The target is a Mov34/MPN/PAD-1 family protein from Alkalibacillus, or possibly one domain of it, and the binder is a 116-residue nanobody.

Target sequence: MDKSRLVLPERIVKDMVKLAKTELPNECCGVLSGTNLQVTTFWPLVNEAQSPLYYKVSLNEYLKVKDEISRKGEQLIATFHSHPKTRAIPSYTDRFNHPDQTILMLILSLKVTPPELKGYYIEDVHSYVPYPIVINSQ

Starting nanobody: EVQLQASGGGLVQAGGSLRLSCAASRSLSDFQAFGWYRQAPGKQRELVASIFATGKTSYPDSVKGRFAISRDNAENTVYLQMNSLKPEDTAVYYCNTKLELNNSFWGQGTQVTVSS

The predicted pose of the binder on its target:
């Protein structure tokens, strides 16, 4: 619904942009956790693909992060990855590999200046909807 | 790395049934979704059944009511029960498992052939 919004601290947006720029020309990735669509923690992950066109994360490293999120009393809210050369639009591959409808997808594009951050609800491989993001001063 | 072994295919007459199995090399609880896909010669691979970590299942209209996906966490195995088979169901069937951040893995195919 248009009234539901992801709340994202400015400090986390800055960390995401810094990671994305540091990892150029490759995509970077990670996950976001918190409660009630309030993001409190950014978990950067290593892109083992080392590619500007897609990303791959170690299964065991990601499962460790999921365990840490749970131990922290938080929930996984969103995945995050960057598009160094394309707009912040989920590709077919992005949608195909996003099976959990309870988790949002955030994409940061470095194609434009300033960087473009977009959120999406992925319904299935054929259907996705923009999801509003509110950045607060935290 | 995850290995998926699909089995249970074969030749069956129209109207018959088959049960496919997909054995995983690690706990099914590590993943968010499992699926069965099929590909006939010259056609694109298509999804025929999904089961999610929540237990929710999904099927395209072409197989709804005839196919049933299930899982057995103790056996690390996902099943596809195929009933009322038609010649149009003839294809190589593949199992797949998914987790976020492009953690997607495919099994080897198993051939299903439905004779009229």
């Amino acid at each position: 619904m248009d009234k539901s919004r992801l709340v994202l601290p400015e400090r986390i947006v800055k960390d995401m942009v810094k990671l994305a720029k540091t990892e150029l020309p490759n995509e970077c990735c990670g996950v976001l956790s918190g409660t009630n669509l309030q993001v409190t923690t950014f978990w950067p992950l290593v892109n083992e693909a080392q590619s500007p066109l897609y990303y791959k994360v170690s299964l065991n490293e990601y499962l460790k992060v999921k365990d840490e999120i749970s131990r922290k009393g938080e929930q996984l809210i969103a995945t995050f990855h960057s598009h160094p050369k394309t707009r912040a639009i989920p590709s077919y591959t992005d949608r195909f590999n996003h099976p959990d409808q309870t988790i949002l997808m955030l994409i940061l594009s470095l194609k434009v200046t300033p960087p473009e951050l977009k959120g999406y609800y992925i319904e299935d491989v054929h259907s996705y909807v923009p999801y509003p993001i509110v950045i607060n001063s935290q | 790395e995850v290995q998926l072994q699909a089995s249970g295919g074969g030749l069956v007459q129209a109207g018959g049934s088959l049960r496919l199995s997909c054995a995983a090399s690690r706990s099914l609880s590590d993943f968010q979704a499992f699926g069965w896909y099929r590909q006939a010669p010259g056609k694109q691979r298509e999804l025929v059944a999904s089961i999610f970590a929540t237990g929710k299942t999904s099927y395209p209209d072409s197989v709804k009511g005839r196919f049933a996906i299930s899982r057995d966490n103790a056996e690390n195995t996902v099943y596809l029960q195929m009933n009322s088979l038609k010649p149009e169901d003839t294809a190589v069937y593949y199992c797949n498992t998914k987790l976020e951040l492009n953690n997607s893995f495919w099994g080897q195919g198993t051939q299903v052939t439905v004779s009229s």

The site includes the target's helical residues Leu59, Tyr62, Leu63, Phe96 and Asn97, strand residues Val31 and Thr79, and loop residues such as Tyr55, Val57, Pro99 and Asp100. Numbering is sequential along each chain, with no antibody scheme. All structures and changes in binding here are predictions, not measurements. Each trial mutates the best nanobody so far, called the parent, and is compared with it.

Swapping in L99F and F105I, both in CDR3, is predicted to leave the nanobody a weaker binder. In the parent, Leu99 rests against the target's Tyr62, and Phe105 against its Leu59. The variant cannot be placed reliably, so its contacts are unknown. Adding a ring at one position and removing one at the other may spoil the fit along this helix.

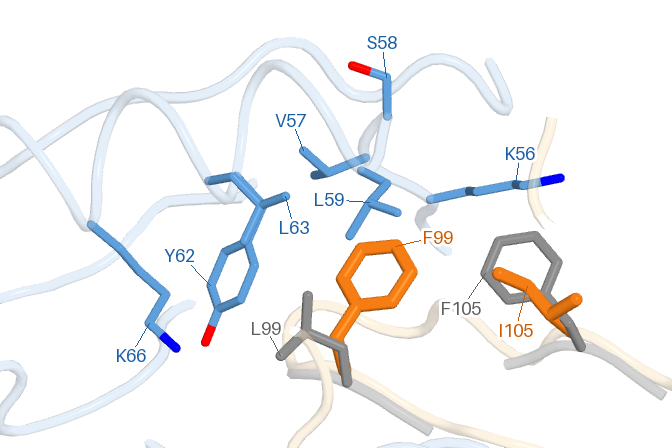
L99F and F105I near the target's Leu59 and Tyr62, with old side chains gray, new ones orange and target residues blue. The close-ups each come from a single predicted structure, whose polar contacts are dashed; the description keeps to bonds found in a majority of the models.

The K98W and N103F variant is predicted to bind far worse than the parent. In CDR3, Lys98 lies along the target's Phe96 and Pro99, while Asn103 meets its Leu59. These greasy partners might seem to invite aromatic rings, but no dependable binding arrangement emerges. Bulk or the lost charge could be responsible.

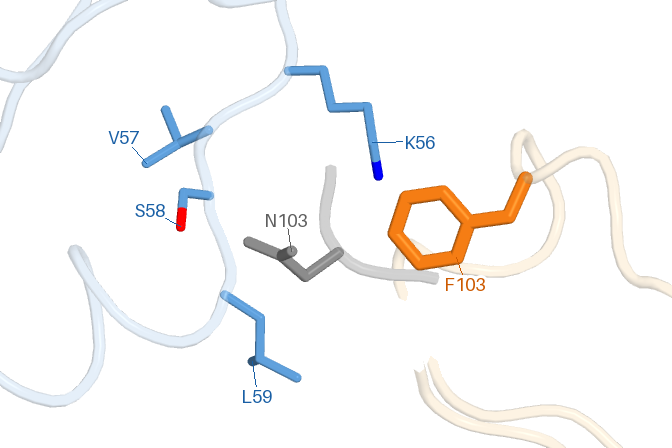
N103F laid onto the parent's pose, near the target's Val57 and Leu59.

With K98I and N103I, computed affinity declines relative to the parent. The same contacts are at stake, and the binding geometry is again uncertain. Isoleucine is smaller than the aromatics, but it branches next to the backbone, which can restrict a loop, and it cannot match lysine's reach.

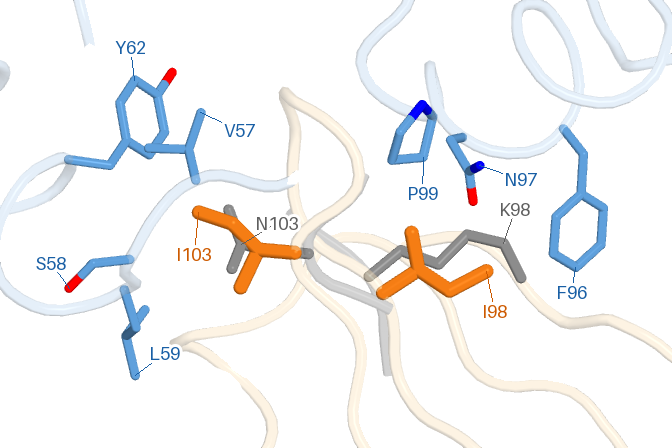
N103I and K98I near the target's Leu59, Phe96 and Pro99.

Introducing K56M and N103Y is expected to lower binding sharply. The nanobody's Lys56, in CDR2, has no lasting contact with the target, whereas its Asn103 touches the target's Leu59. The variant has no trustworthy placement. A ring at 103 is the likelier suspect, though the methionine may contribute.

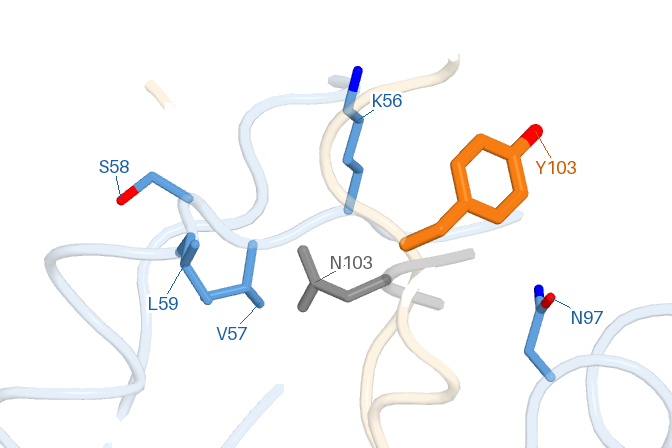
N103Y near the target's Val57, Ser58 and Leu59.

Swapping in R26I, F52M and L101W gives a much weaker binder in the model. Arg26 in CDR1 contacts the target's Leu59 and hydrogen-bonds to its Asn60, while Phe52 in CDR2 only grazes its Pro99. Leu101 in CDR3 nestles among the target's Val31, Tyr55, Val57, Tyr62 and Thr79. Tryptophan may be too large for that pocket, but with three mutations and no reliable complex, the cause stays open.

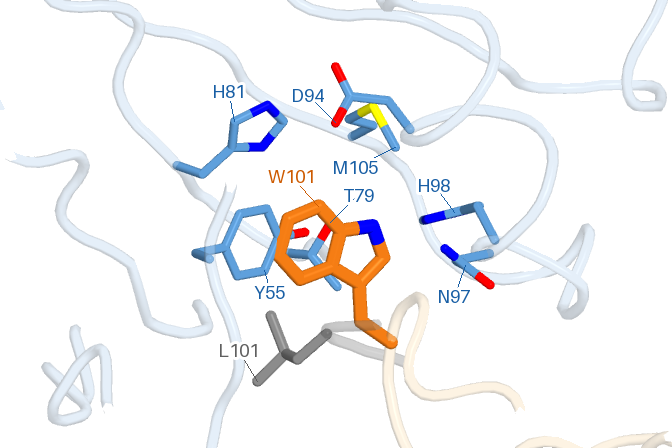
L101W laid onto the parent's pose, near the target's Tyr55, Thr79 and His98.

The L99R and L101V variant is judged far worse than the parent in predicted binding. Arginine puts a long, charged side chain where leucine meets the target's Tyr62, and valine shortens the residue in the pocket. The new contacts cannot be established, but crowding at 99 and underfilling at 101 are both plausible.

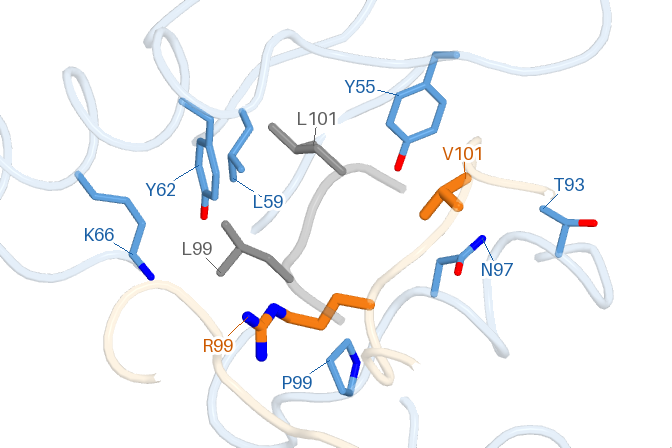
L101V and L99R laid onto the parent's pose, near the target's Tyr55 and Tyr62.

For Q32L with N103S, modelled affinity falls steeply. Gln32 in CDR1 sits against the target's Asp100, and Asn103 in CDR3 against its Leu59. Leucine offers a carboxylate no polar partner, and serine offers little packing surface. Either could matter, as the variant settles into no clear position. The starting design is still the parent.

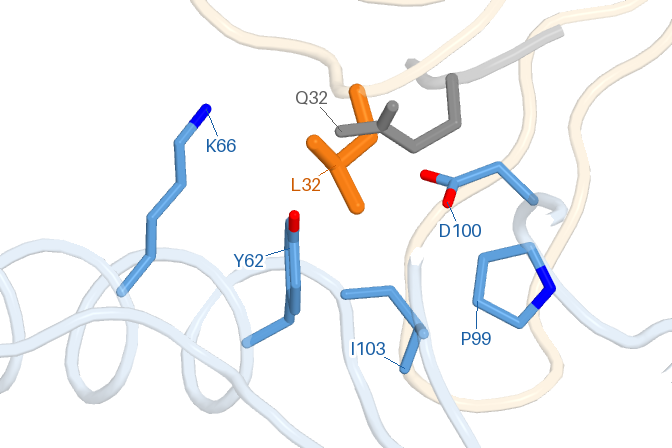
Q32L near the target's Tyr62, Pro99 and Asp100.

Introducing R26F, K98V and S104Q is predicted to lower binding greatly. Phenylalanine cannot keep Arg26's side-chain hydrogen bonding near the target's Asn60, and valine has far less reach than Lys98 toward the target's Phe96 and Pro99. Ser104 in CDR3 only brushes the target's Phe96 and Asn97. Without a dependable model of the complex, the loss cannot be assigned to one mutation.

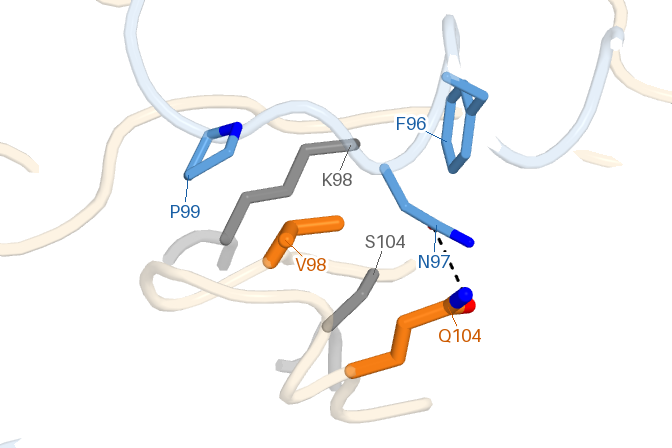
K98V and S104Q near the target's Phe96, Asn97 and Pro99.

Swapping in K98R and E100L is predicted to make a stronger binder. Arg98 keeps lysine's packing and adds a hydrogen bond to the backbone of the target's Phe96. The old Glu100 hydrogen-bonds to the target's Tyr62 and forms a salt bridge with its Lys66, but also lies near its negatively charged Asp100. Leucine gives up those bonds, keeps the packing on the target's Tyr62, Thr79 and Ile103, and adds its His98 and Asp100. Relief of charge repulsion may be part of the gain.

Elsewhere, the nanobody's Gln32 gains a hydrogen bond to the target's Tyr62, its Leu101 forms a backbone hydrogen bond with the target's Val57, and its Arg26 loses the bond to the target's Asn60. This variant becomes the parent.

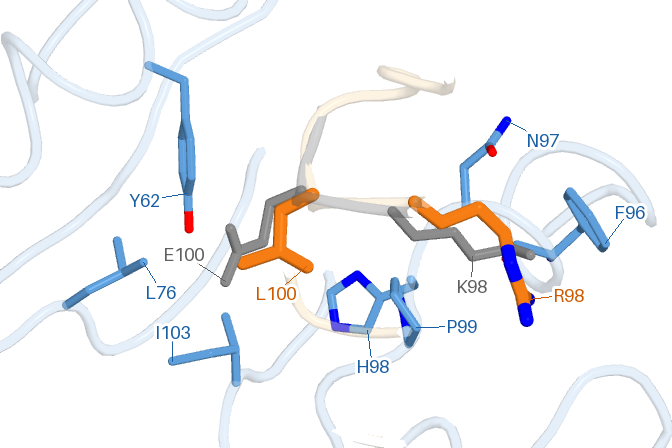
E100L and K98R near the target's Tyr62, Phe96, His98 and Ile103.

The L99A, N103L and S104N variant is judged better than this parent in predicted binding. Alanine at 99 gives up most of leucine's contact with the target's Leu59 and Tyr62. Leu103 trades asparagine's hydrogen bond to the target's Val57 backbone for packing on that residue, Leu59 and Tyr62. Asn104 just reaches the target's Asn97, and the recently gained hydrogen bonds from the nanobody's Gln32 and Leu101 disappear.

The small residue at 99 may make room for the leucine at 103. That would fit the earlier losses with large hydrophobic residues at 103, all made with Leu99 present. All three mutations carry forward.

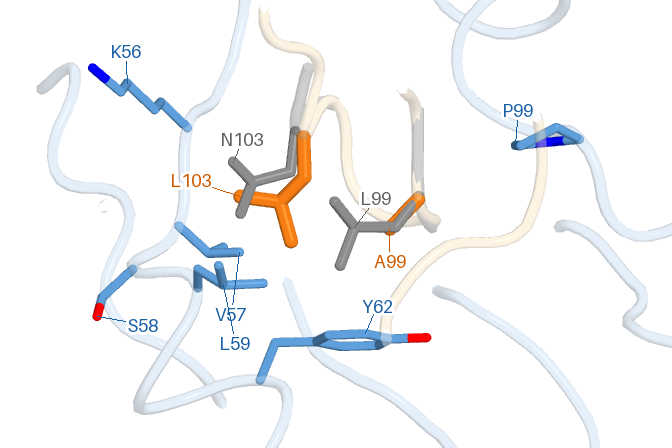
N103L and L99A near the target's Val57, Leu59 and Tyr62.

With D30L and A33L in CDR1, computed affinity is on par with the parent. Residue 30 still touches the target's Leu63, and residue 33 its Pro99. The nanobody's Ala99 and Leu101 gain contact with the target's Tyr62 and Leu45, respectively. However, its Arg26 and Phe31 leave the target's Leu59, and its Phe52 leaves the target's Pro99. These shifts may cancel, and the parent is retained.

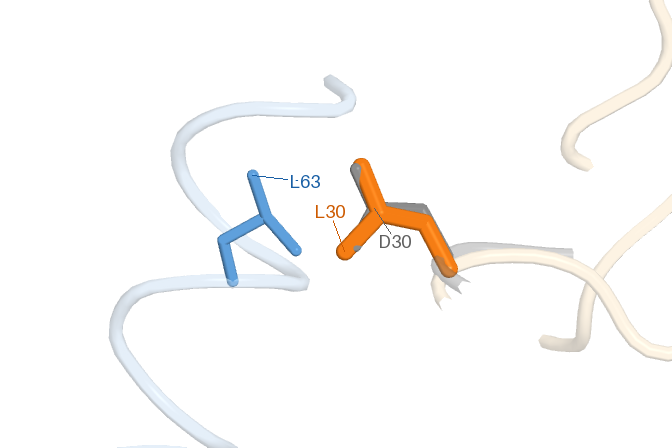
D30L beside the target's Leu63.

Introducing D30L and F34W, also in CDR1, is expected to raise binding. Leu30 gives the target's Leu63 a nonpolar neighbor, while neither residue at 34 makes steady contact. The nanobody's Ala99 settles against the target's Tyr62, and its Asn104 hydrogen-bonds to the target's Asn97. Its Arg26, Arg98 and Leu103 lose packing on the target's Leu59, Pro99 and Val57, respectively.

Because D30L appears in both trials, the difference lies in adding Trp34 or keeping Ala33. The tryptophan could act indirectly by supporting the loops. This pair joins the parent.

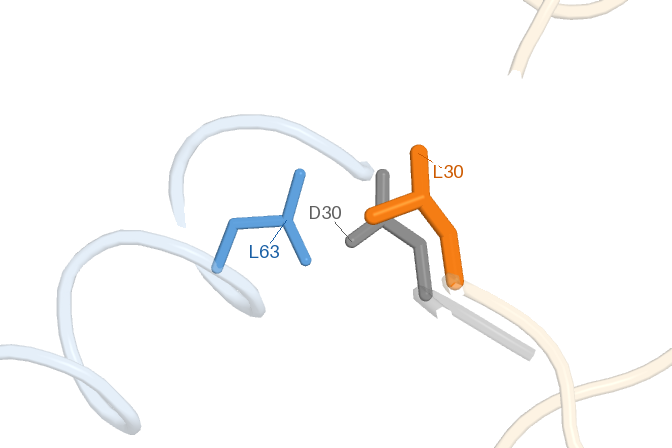
D30L next to the target's Leu63.

Swapping in Q32N and T57L yields a stronger predicted binder. In this parent's model, Gln32 again hydrogen-bonds to the target's Tyr62. The shorter asparagine loses that bond but remains against the target's Pro99 and Asp100. Position 57 in the nanobody's CDR2 has no consistent contact before or after, so the contacts do not explain the gain. Both mutations are kept.

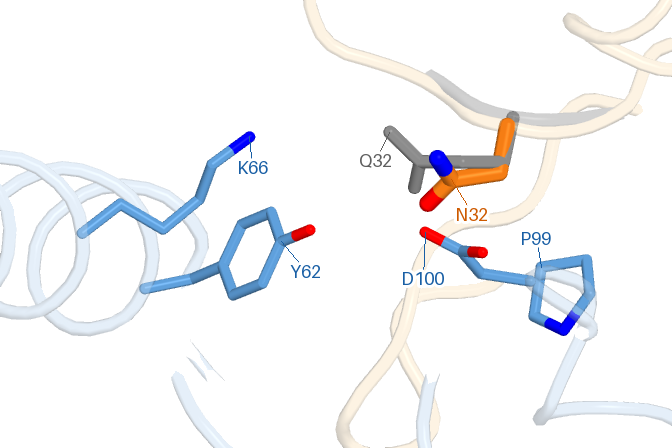
Q32N near the target's Tyr62, Pro99 and Asp100.

The R98M, L100K and N102E variant is predicted to bind far worse than the parent. Methionine cannot reproduce Arg98's hydrogen bond to the target's Phe96 backbone, and lysine brings charge into Leu100's largely nonpolar seat. Asn102 in CDR3 packs against the target's Tyr55 and Asn97 and hydrogen-bonds to the backbone of the former, a role glutamate may fill poorly. No reliable placement is found to separate these effects.

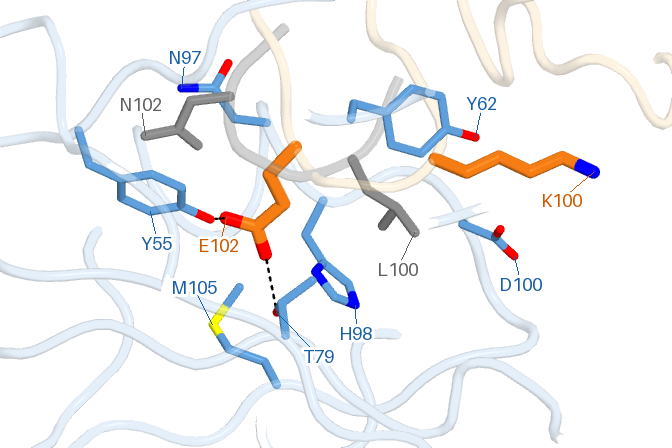
L100K and N102E near the target's Tyr55, Tyr62, Thr79 and Asn97.

With R26S, A99F and L100K, modelled affinity drops far below the parent's. Arg26 only skims the target's Leu59 and Leu63, and serine makes no lasting contact. Phe99 touches the target's Leu59 as well as its Tyr62, but the nanobody's Leu103 loses that tyrosine, consistent with competition for space. The nanobody's Leu30 also leaves the target's Leu63.

Lys100 forms a salt bridge with the target's Asp100 and reaches its Leu76, while giving up its Tyr62, Thr79 and His98. The new charge pair apparently cannot offset the combined losses, and the parent stands.

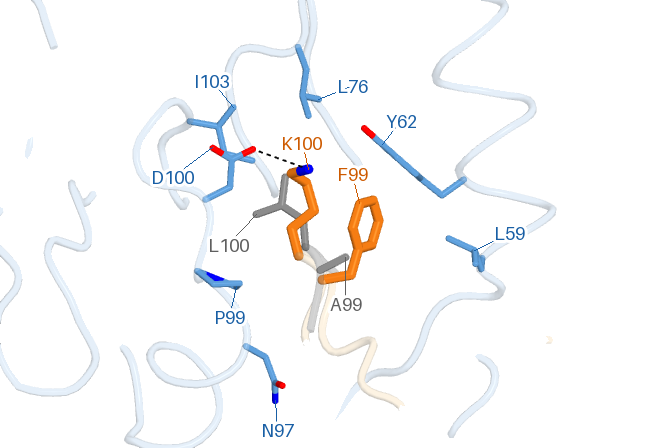
L100K and A99F near the target's Leu59, Tyr62, Leu76 and Asp100.

The best design overall carries D30L, Q32N, F34W, T57L, K98R, L99A, E100L, N103L and S104N. It is predicted to bind far better than the start, with a confidently modelled interface.

Final nanobody: EVQLQASGGGLVQAGGSLRLSCAASRSLSLFNAWGWYRQAPGKQRELVASIFATGKLSYPDSVKGRFAISRDNAENTVYLQMNSLKPEDTAVYYCNTRALLNLNFWGQGTQVTVSS

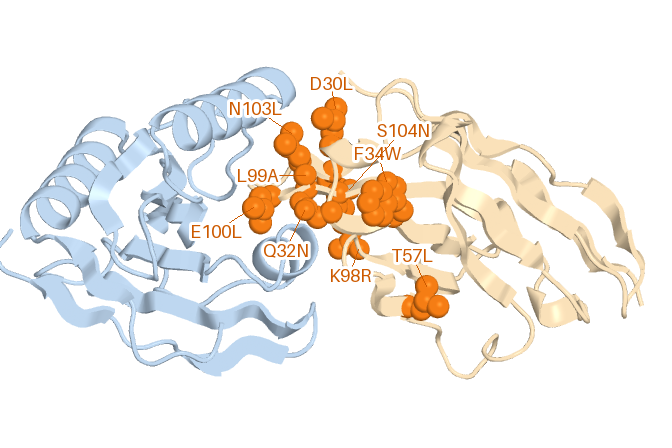
The whole final complex, with the target pale blue, the nanobody pale orange and side chains that differ from the start as orange spheres.

Against this target, the predictions favor an interface carried by CDR3, with leucines at 100, 101 and 103 gathered around the target's Tyr62 and a small residue at 99. Polar side chains complete it: the nanobody's Arg98 hydrogen-bonds to the target's Phe96 backbone, its Asn102 to the target's Tyr55 backbone, and its Asn104 to the target's Asn97. At the edges, the nanobody's Leu30 covers the target's Leu63, its Tyr37 meets the target's Phe96, and its Asn32 and Phe52 meet the target's Pro99. Trp34 and Leu57 accompany gains without steady contacts of their own.

Since every trial combines mutations, these preferences are inferences. The predictions argue against hydrophobic replacements at 98, bulky residues at 99, either charge at 100, resizing Leu101, an acid at 102, and aromatics at 103 alongside Leu99. Overall they favor close, moderately sized nonpolar packing at the center, with hydrogen-bonding side chains around it.